The target was a Nudix hydrolase domain-containing protein from Actinomycetota. Its binding site consisted mostly of loops, notably a histidine- and tryptophan-bearing loop and a stretch near the C-terminus, with further contributions from the N-terminal region.

Target sequence: MPGSGDGWITLASGRVMWGRYGAAGLLLCHRDDKATDRVLLARRAHWVHGGNGLWSVPGGAIDAEESPVEAALREFDEEIGAVPPGWRLAGIHEVVVEPGVWSYHTCCAFVDERPHYDATLSLENDEAQWWTIDELTDLPLFGPFEDALPDLLRILTAER

Starting sequence of the 82-residue minibinder: MDEYEKREIKELAKNKGEIAQLKNREEFVEYNKEVVKKNPDPEIIFFKFGKFVHKAIIFKQDDGGFLLDFLQKYPAEDVGLQ

Structure prediction before any mutation:
């Protein structure tokens, strides 16, 4: 088995990050017949240290020799549930925290259905829901996701 | 899986009788409240929930509750539980 990406890494700045090879998350988007986009976000469980109660993209550490997309799909399956068959990649947004050392990847993908994930959530999440883009302004968002949102929306819009 | 994780699984399996087996979210909450009641300092804990043995750092809250940093999970059967 290739090495797990789990582990602490110390950046040149002295920051300690979880994930030896960076992290990846999966932003699922459904576009209906009226061209309304809805994205799946998860609310971090109230007992999670750091960011509890905030909505974000499901994700986690990338394993060795795993692509960001492979990691995003694996983490989604572990934390949320099954990704609908027939999904397709729209693009990948990268936030470079330290060049050549650590990055966070948000893999944006379209699906043809919107499953309810209530029964398959891990302990890390209290809730998962599909939100329209307009509804996101009313949610308490995880900061890094909120910062990336304009770029993520550009990726989703380019797929029109 | 790296060598550290292999050694951790072996150690957990040797001590599997000490791993709390939590059947539902209610037991999970009650167990972790008792953990922080006994030791208010942050510590690494292991517990079984569902198909996994979870590794986490637990922190006590001022109101007697807890927060967790989830670090790792191992298939429970690899530890010899189920």
């Amino acid at each position: 088995m290739p090495g797990s990406g789990d582990g602490w890494i110390t950046l040149a700045s002295g920051r300690v990050m979880w994930g030896r090879y960076g992290a990846a998350g999966l932003l699922l988007c459904h576009r209906d017949d009226k061209a309304t986009d809805r994205v799946l976000l998860a609310r971090r469980a109230h007992w999670v240290h750091g960011g509890n109660g905030l909505w974000s993209v499901p994700g986690g550490a990338i394993d060795a020799e795993e692509s960001p997309v492979e990691a995003a799909l694996r983490e989604f399956d572990e934390e949320i549930g099954a990704v609908p068959p027939g999904w397709r990649l729209a693009g990948i947004h990268e936030v470079v925290v330290e060049p050549g050392v650590w990055s966070y990847h948000t893999c944006c993908a379209f699906v043809d259905e919107r499953p309810h994930y209530d029964a398959t959530l891990s302990l890390e999440n209290d809730e998962a829901q599909w939100w329209t883009i307009d509804e996101l302004t009313d949610l308490p968002l995880f900061g890094p996701f909120e910062d990336a949102l304009p770029d993520l929306l550009r990726i989703l819009t380019a797929e029109r | 899986m790296d060598e550290y994780e292999k050694r951790e699984i072996k150690e957990l399996a040797k001590n599997k009788g000490e791993i709390a087996q939590l059947k539902n979210r209610e037991e999970f909450v009650e167990y972790n409240k008792e953990v922080v009641k006994k030791n208010p300092d942050p510590e690494i804990i292991f517990f079984k929930f569902g198909k996994f043995v979870h590794k986490a750092i637990i922190f006590k809250q001022d109101d007697g509750g807890f927060l967790l940093d989830f670090l790792q999970k191992y298939p429970a059967e690899d530890v010899g539980l189920q």

All structures and binding effects described here are model predictions, not experimental findings.

At the outset, the binder's third strand ran along the target's Trp47 to His49, while its second helix and first strand contacted the target's Leu123. Each variant was made from the best design so far, called the reference, and compared with it. All swaps were in the binder.

## Position 72

With asparagine in place of Gln72, the binder was predicted to bind better. On the third strand, glutamine had grazed the target's Ser4 and Asp6; the shorter amide grazed Asp6 and Trp18. Elsewhere, the binder's Arg25 stopped packing against the target's Trp47. These contacts did not explain the gain. The variant became the reference.

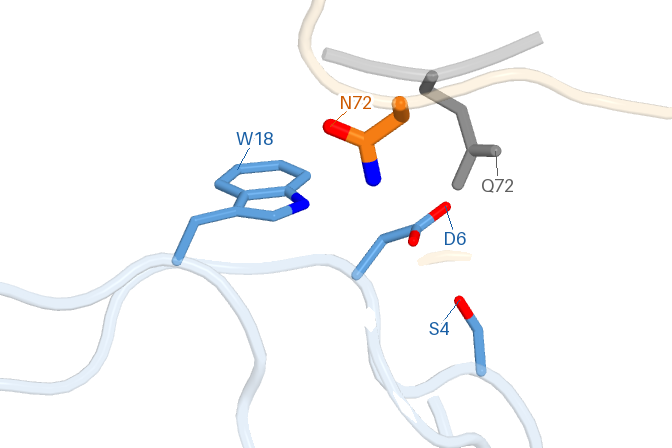
Asparagine in place of Gln72, with the old side chain gray, the new one orange and the target's Ser4, Asp6 and Trp18 blue. In every panel, a dashed line is a polar contact in that particular model; some don't hold up in repeat predictions, and the text doesn't count them.

## Positions 13 and 68

Lysine in place of Ala13 and valine in place of Leu68 together brought a predicted gain. Position 13, in the first helix, had no lasting target contact with either residue. Valine kept leucine's backbone hydrogen bonds to the target's Trp47 and His49 and added packing against Trp47. The binder's Arg25 returned to that ring, and its Glu5 hydrogen-bonded to the target's Ser4, though near the like-charged Asp6.

Valine's branched side chain favors strands and may have suited this backbone pairing, but neither swap was tested alone. Both were carried forward.

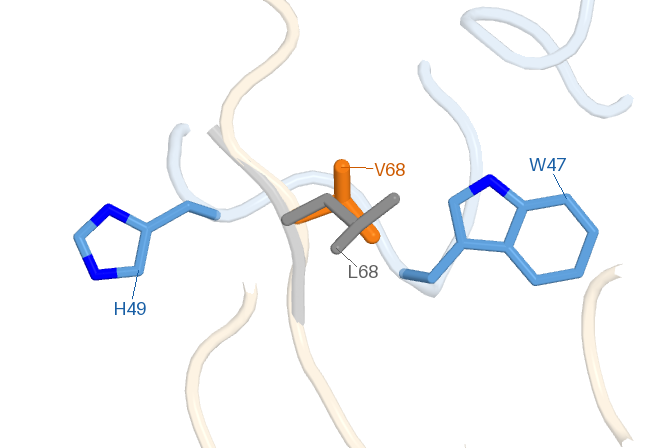
Valine in place of Leu68, beside the target's Trp47 and His49.

## Positions 5, 66 and 67

Aspartate in place of Glu5, glycine in place of Phe66 and isoleucine in place of Leu67 made modelled binding far worse. Aspartate lost the hydrogen bond to the target's Ser4, and glycine gave up nearly all of phenylalanine's contact with Trp47. Isoleucine packed against the target's Trp47 and His49 as leucine had, yet the binder's Phe59 and Asp69 both lost hold of His49. Removing an aromatic ring and loosening the strand was a plausible cause, though not an isolated one. The reference stood.

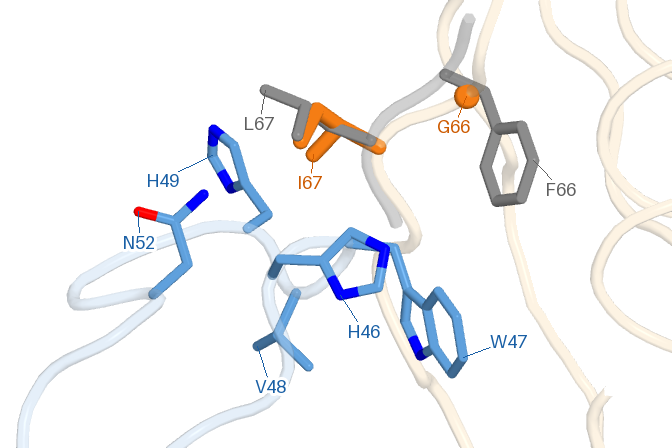
Isoleucine in place of Leu67 and glycine in place of Phe66, along the target's His46 to His49 and Asn52.

## Position 51

For phenylalanine in place of Lys51, the prediction was weaker binding. The lysine, in a loop, had only brushed the target's Asp77, and phenylalanine found no steady partner. A positive charge may have been useful near that acid, but so faint a contact left the cause uncertain. Lysine was kept.

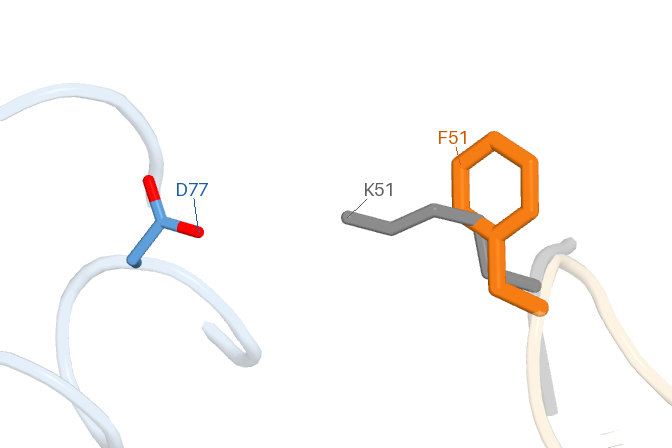
Phenylalanine in place of Lys51, near the target's Asp77.

## Position 33

With asparagine in place of Lys33, the binder was expected to bind about as strongly as before. Neither side chain engaged the target from this spot in the second helix. A backbone hydrogen bond appeared between the two chains' first methionines, without evident benefit, and the swap was not kept.

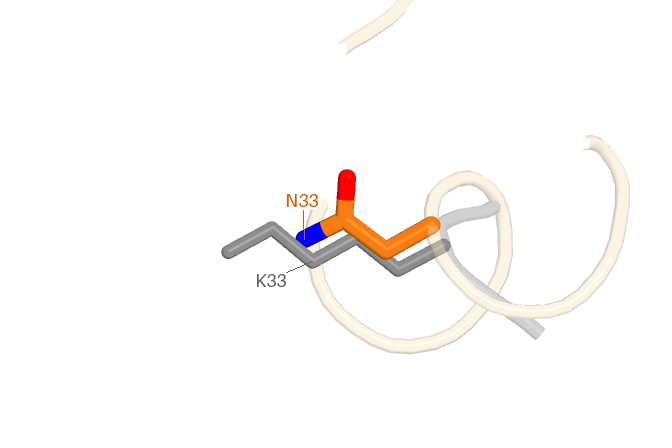
Asparagine in place of Lys33, with no target residue close enough to draw.

## Position 17

The variant with aspartate in place of Gly17 was predicted to bind about the same. This first-helix position lay away from the interface before and after. Elsewhere, the binder's Glu5 gained a salt bridge to the target's Arg20, and its Leu71 packed against the target's Trp8. The added contacts brought no advance, and the reference was unchanged.

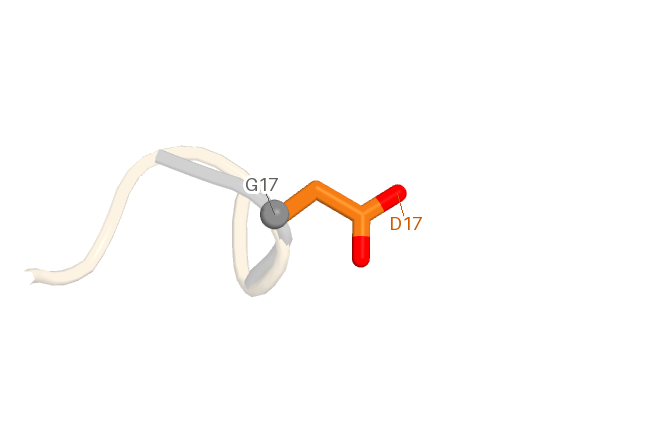
Aspartate in place of Gly17, with no target residue near enough to show.

## Positions 67, 68 and 72

Proline in place of Leu67, leucine in place of Val68 and lysine in place of Asn72 gave a large computed loss. Positions 67 and 68 both stopped packing against the target's Trp47, although proline still touched His49 and leucine kept the backbone bonds. Lysine made a salt bridge with the target's Asp6, which asparagine had only grazed. Proline fits poorly in most strands, and that strain, with the thinner cover on Trp47, may have outweighed the new charge pair. None was kept.

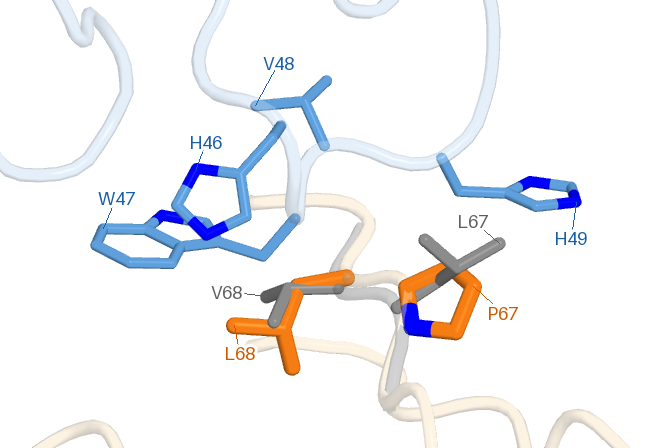
Leucine in place of Val68 and proline in place of Leu67, along the target's His46 to His49.

## Positions 4, 54 and 62

Glutamate in place of Tyr4, glutamine in place of His54 and glutamate in place of Asp62 improved predicted binding. Positions 4 and 62, in the first helix and a loop, remained without steady target contacts. Glutamine, on the second strand, just reached the target's Glu124, which histidine had not. The binder's Lys73 also gained a backbone hydrogen bond to the target's Asp6. A subtle resettling of the interface was possible, but no single swap could be credited. All three entered the reference.

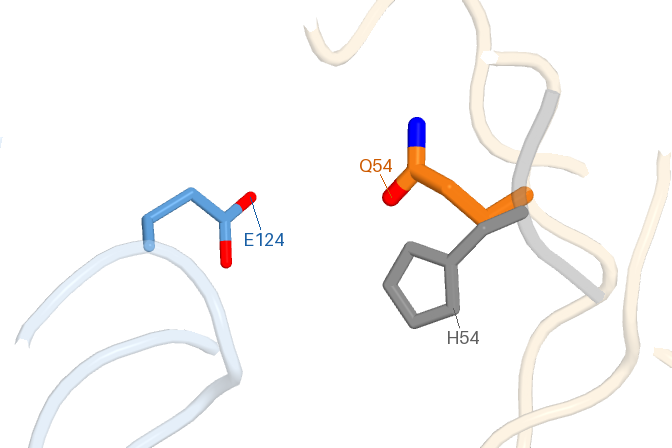
Glutamine in place of His54, near the target's Glu124.

## Positions 28, 59 and 67

With glycine in place of Phe28, lysine in place of Phe59 and phenylalanine in place of Leu67, the forecast was far weaker binding. The model could not place this binder reliably, so its new contacts were unknown. In the reference, Phe28 had covered the target's Trp47 and Leu123, Phe59 its His49, and Leu67 both Trp47 and His49. Disrupting so much nonpolar surface could have damaged the interface, the fold or both. The variant was set aside.

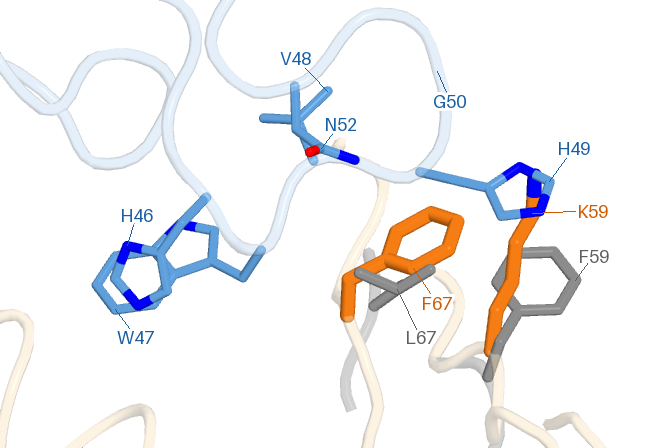
Phenylalanine in place of Leu67 and lysine in place of Phe59, laid onto the earlier design's pose beside the target's His46 to Gly50 and Asn52.

## Position 69

After tyrosine was put in place of Asp69, the binder was predicted to bind far more weakly. Aspartate had packed against the target's His49 and hydrogen-bonded to it; tyrosine held no steady contact. The pose shifted, and the binder's Val68 stopped packing on the target's Trp47. A compact carboxylate is a good partner for a histidine ring, and the bulky phenol apparently could not take over that role. Aspartate stayed.

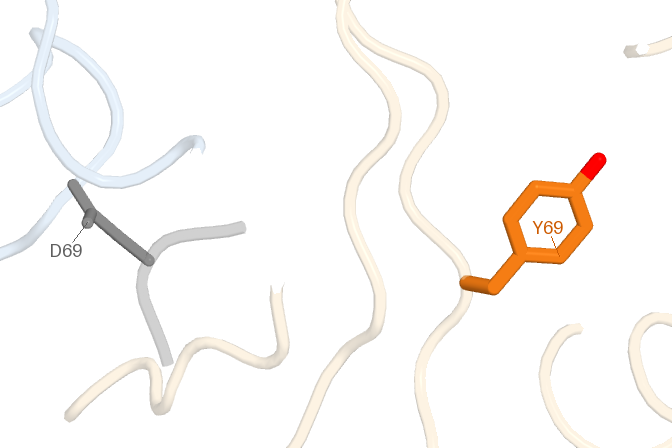
Tyrosine in place of Asp69, with the old binder laid onto the new pose and no target residue close enough to draw.

## Positions 5, 70 and 71

The variant carrying asparagine in place of Glu5, tyrosine in place of Phe70 and asparagine in place of Leu71 bound worse in the model. Asn5 lost the hydrogen bond to the target's Ser4. Tyr70 traded packing on the target's Trp47 for hydrogen bonds to that residue and the Leu123 backbone. Asn71 still met the target's Trp18, but not Trp8 as leucine had. Polar groups had replaced nonpolar contact beside tryptophans, a likely cost. The reference held.

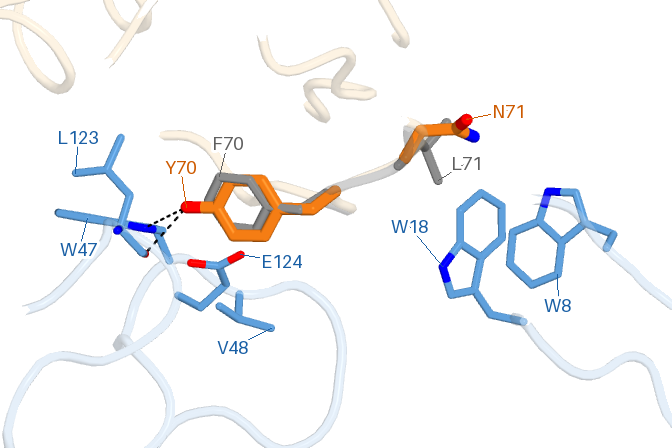
Tyrosine in place of Phe70 and asparagine in place of Leu71, among the target's Trp8, Trp18, Trp47, Val48, Leu123 and Glu124.

## Position 70

Tyrosine in place of Phe70, examined alone, gave a predicted loss. The ring still packed against the target's Leu123 and Glu124, and again exchanged Trp47 packing for hydrogen bonds to Trp47 and the Leu123 backbone. This swap was therefore unfavorable without the other two. A hydroxyl must shed water to enter an interface, and its new bonds evidently did not repay that cost and the lost packing. Phenylalanine was retained.

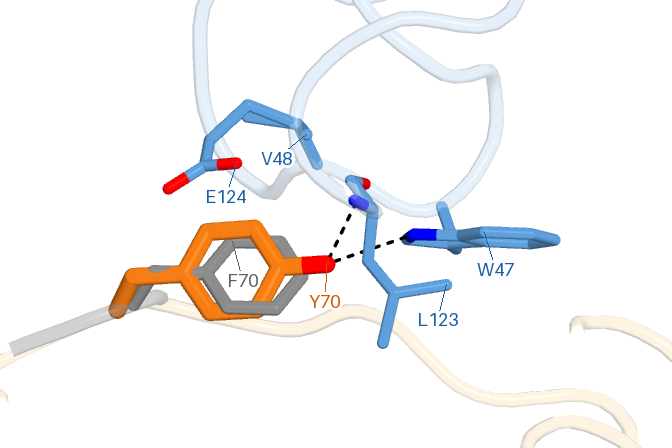
Tyrosine in place of Phe70, beside the target's Trp47, Val48, Leu123 and Glu124.

## Position 25

Alanine in place of Arg25 weakened computed binding. From the second helix, arginine had lain against the target's Trp47, hydrogen-bonded to the backbones of Ser122 and Asn125, and formed a salt bridge with Asp126. Alanine merely skimmed Trp47 and Leu123. Arginine's length and charged, bond-donating tip seemed well suited to linking the two target loops, and it was kept.

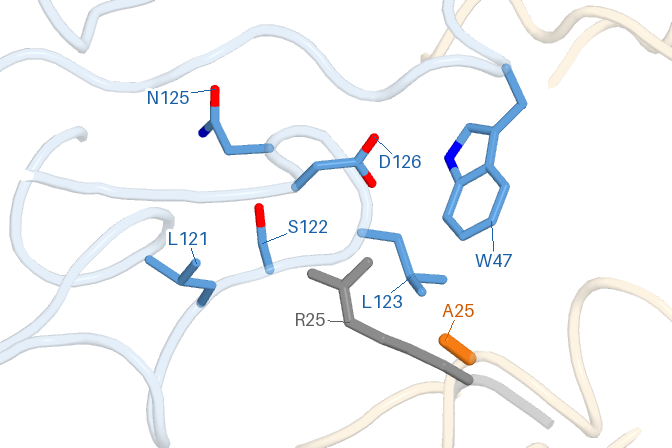
Alanine in place of Arg25, facing the target's Trp47, Leu121 to Leu123, Asn125 and Asp126.

## Positions 5, 68 and 71

For tyrosine in place of Glu5, proline in place of Val68 and tryptophan in place of Leu71, predicted binding deteriorated sharply. Pro68 still packed against the target's Trp47 but lost the backbone bonds to Trp47 and His49. Tyr5 moved from the target's Ser4 to its Met1, and Trp71 lost leucine's contacts with Trp8 and Trp18. The binder's Asp69 also lost its bond to His49, and Asn72 its packing on Asp6. Proline has no backbone hydrogen to donate, making broken strand pairing a likely contributor. No swap was adopted.

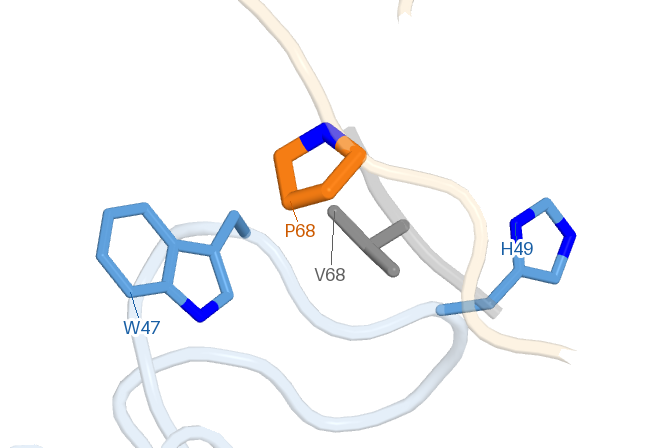
Proline in place of Val68, beside the target's Trp47 and His49.

## Positions 2, 25 and 68

With lysine in place of Asp2, glutamine in place of Arg25 and isoleucine in place of Val68, the binder was expected to bind much more weakly. Lys2 put a positive charge where aspartate had paired with the target's Arg20. Gln25 kept the packing on the target's Trp47 but lost the polar links to Ser122, Asn125 and Asp126. Isoleucine preserved valine's contacts, so suspicion fell mainly on the lost charge pairs. The reference remained.

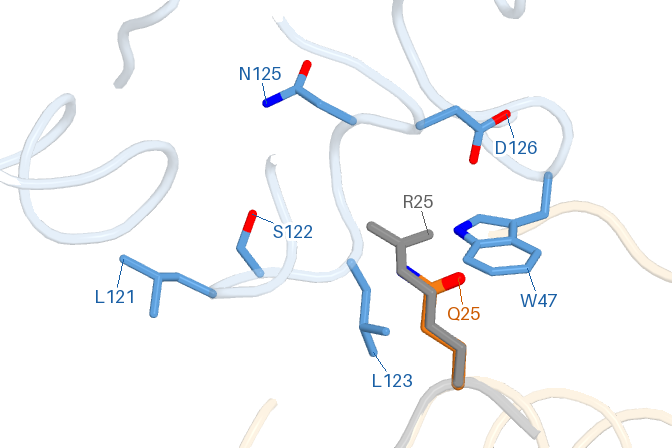
Glutamine in place of Arg25, facing the target's Trp47, Leu121 to Leu123, Asn125 and Asp126.

## Position 5

Valine in place of Glu5 left predicted binding about the same. Valine made no steady contact, removing both the hydrogen bond to the target's Ser4 and the unfavorable approach to Asp6. The effects may have cancelled, or both may have been small. Either way, losing that bond probably explained little of the earlier declines. Glutamate stayed.

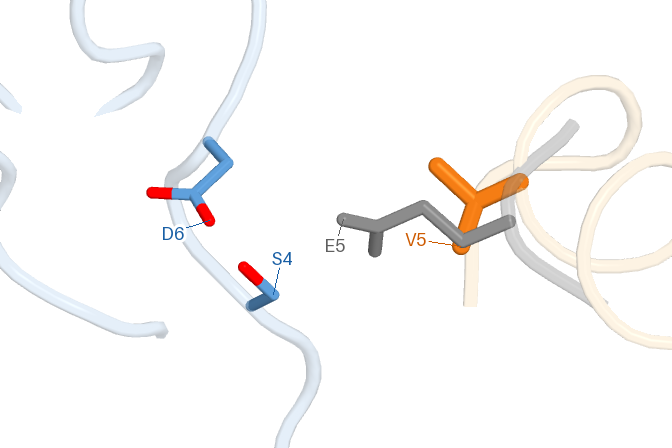
Valine in place of Glu5, near the target's Ser4 and Asp6.

## Positions 28, 49 and 59

Leucine in place of Phe28, glycine in place of Phe49 and histidine in place of Phe59 produced a large modelled loss. Leu28 still met the target's Trp47 and Leu123, and His59 still met the target's His49, but Gly49, on the binder's first strand, lost contact with Leu123. The gap left by glycine and the smaller replacement side chains may all have loosened the packing. The variant was not kept.

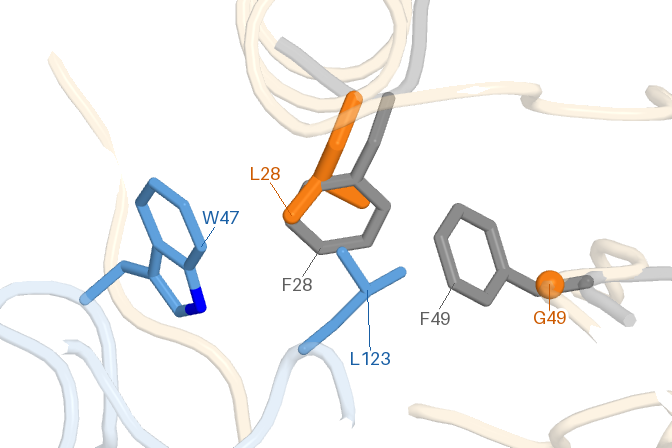
Leucine in place of Phe28 and glycine in place of Phe49, near the target's Trp47 and Leu123.

## Positions 5, 69 and 73

Leucine in place of Glu5, asparagine in place of Asp69 and leucine in place of Lys73 made expected binding far worse. Leu5 packed against the target's Ser4 instead of hydrogen-bonding to it. Asn69 touched the target's His49 but lost the hydrogen bond, despite its similar size. Leu73 gave up both the backbone bond to the target's Asp6 and the salt bridge to Glu78. Since position 5 had tolerated valine, the swaps at 69 and 73 were the likelier causes. The reference was retained.

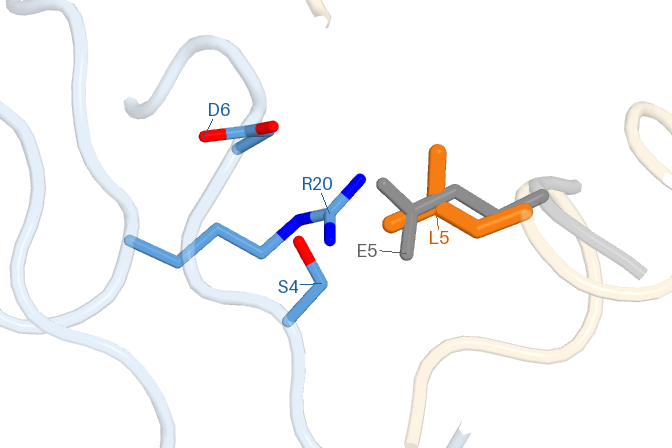
Leucine in place of Glu5, near the target's Ser4, Asp6 and Arg20.

## The resulting design

The best design overall combined Glu4, Lys13, Gln54, Glu62, Val68 and Asn72. It was predicted to bind far better than the starting binder, with a confidently modelled interface.

Final sequence: MDEEEKREIKELKKNKGEIAQLKNREEFVEYNKEVVKKNPDPEIIFFKFGKFVQKAIIFKQEDGGFLVDFLNKYPAEDVGLQ

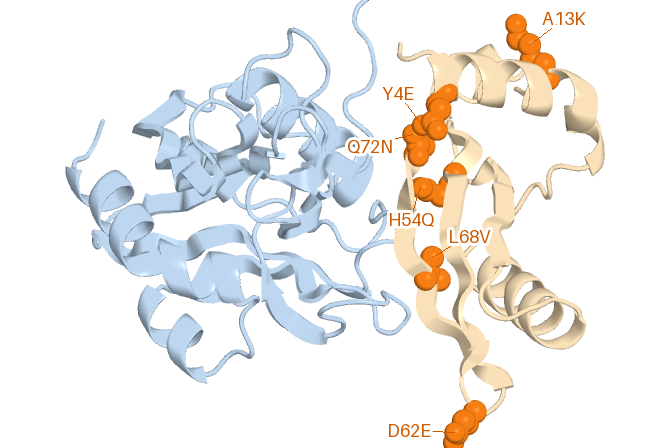
The whole final complex, with the target pale blue, the binder pale orange and the side chains that differ from the start as orange spheres.

## What the target wanted

The predictions favored a binder strand paired with the backbone of the target's Trp47 and His49, with valine at position 68. Around it they favored nonpolar cover for the target's Trp47, His49 and Leu123, supplied by the binder's phenylalanines at 28, 49, 59, 66 and 70 and by Leu67, while Leu71 met the target's Trp8 and Trp18.

Single swaps gave the clearest evidence: the predictions preferred aspartate at 69 for the target's His49, phenylalanine over tyrosine at 70, and arginine at 25 for the target's Asp126 and nearby backbone. Asparagine at 72 and lysine at 51 were also preferred, for less clear reasons. Support for the binder's Asp2 opposite the target's Arg20, and Lys73 opposite Glu78, came only from combined swaps. Positions 5, 17 and 33 tolerated the single swaps tried.

The predictions argued against proline in the pairing strand, glycine in place of interface aromatics, removal of complementary charges, and hydrogen bonds bought at the expense of packing on the target's Trp47.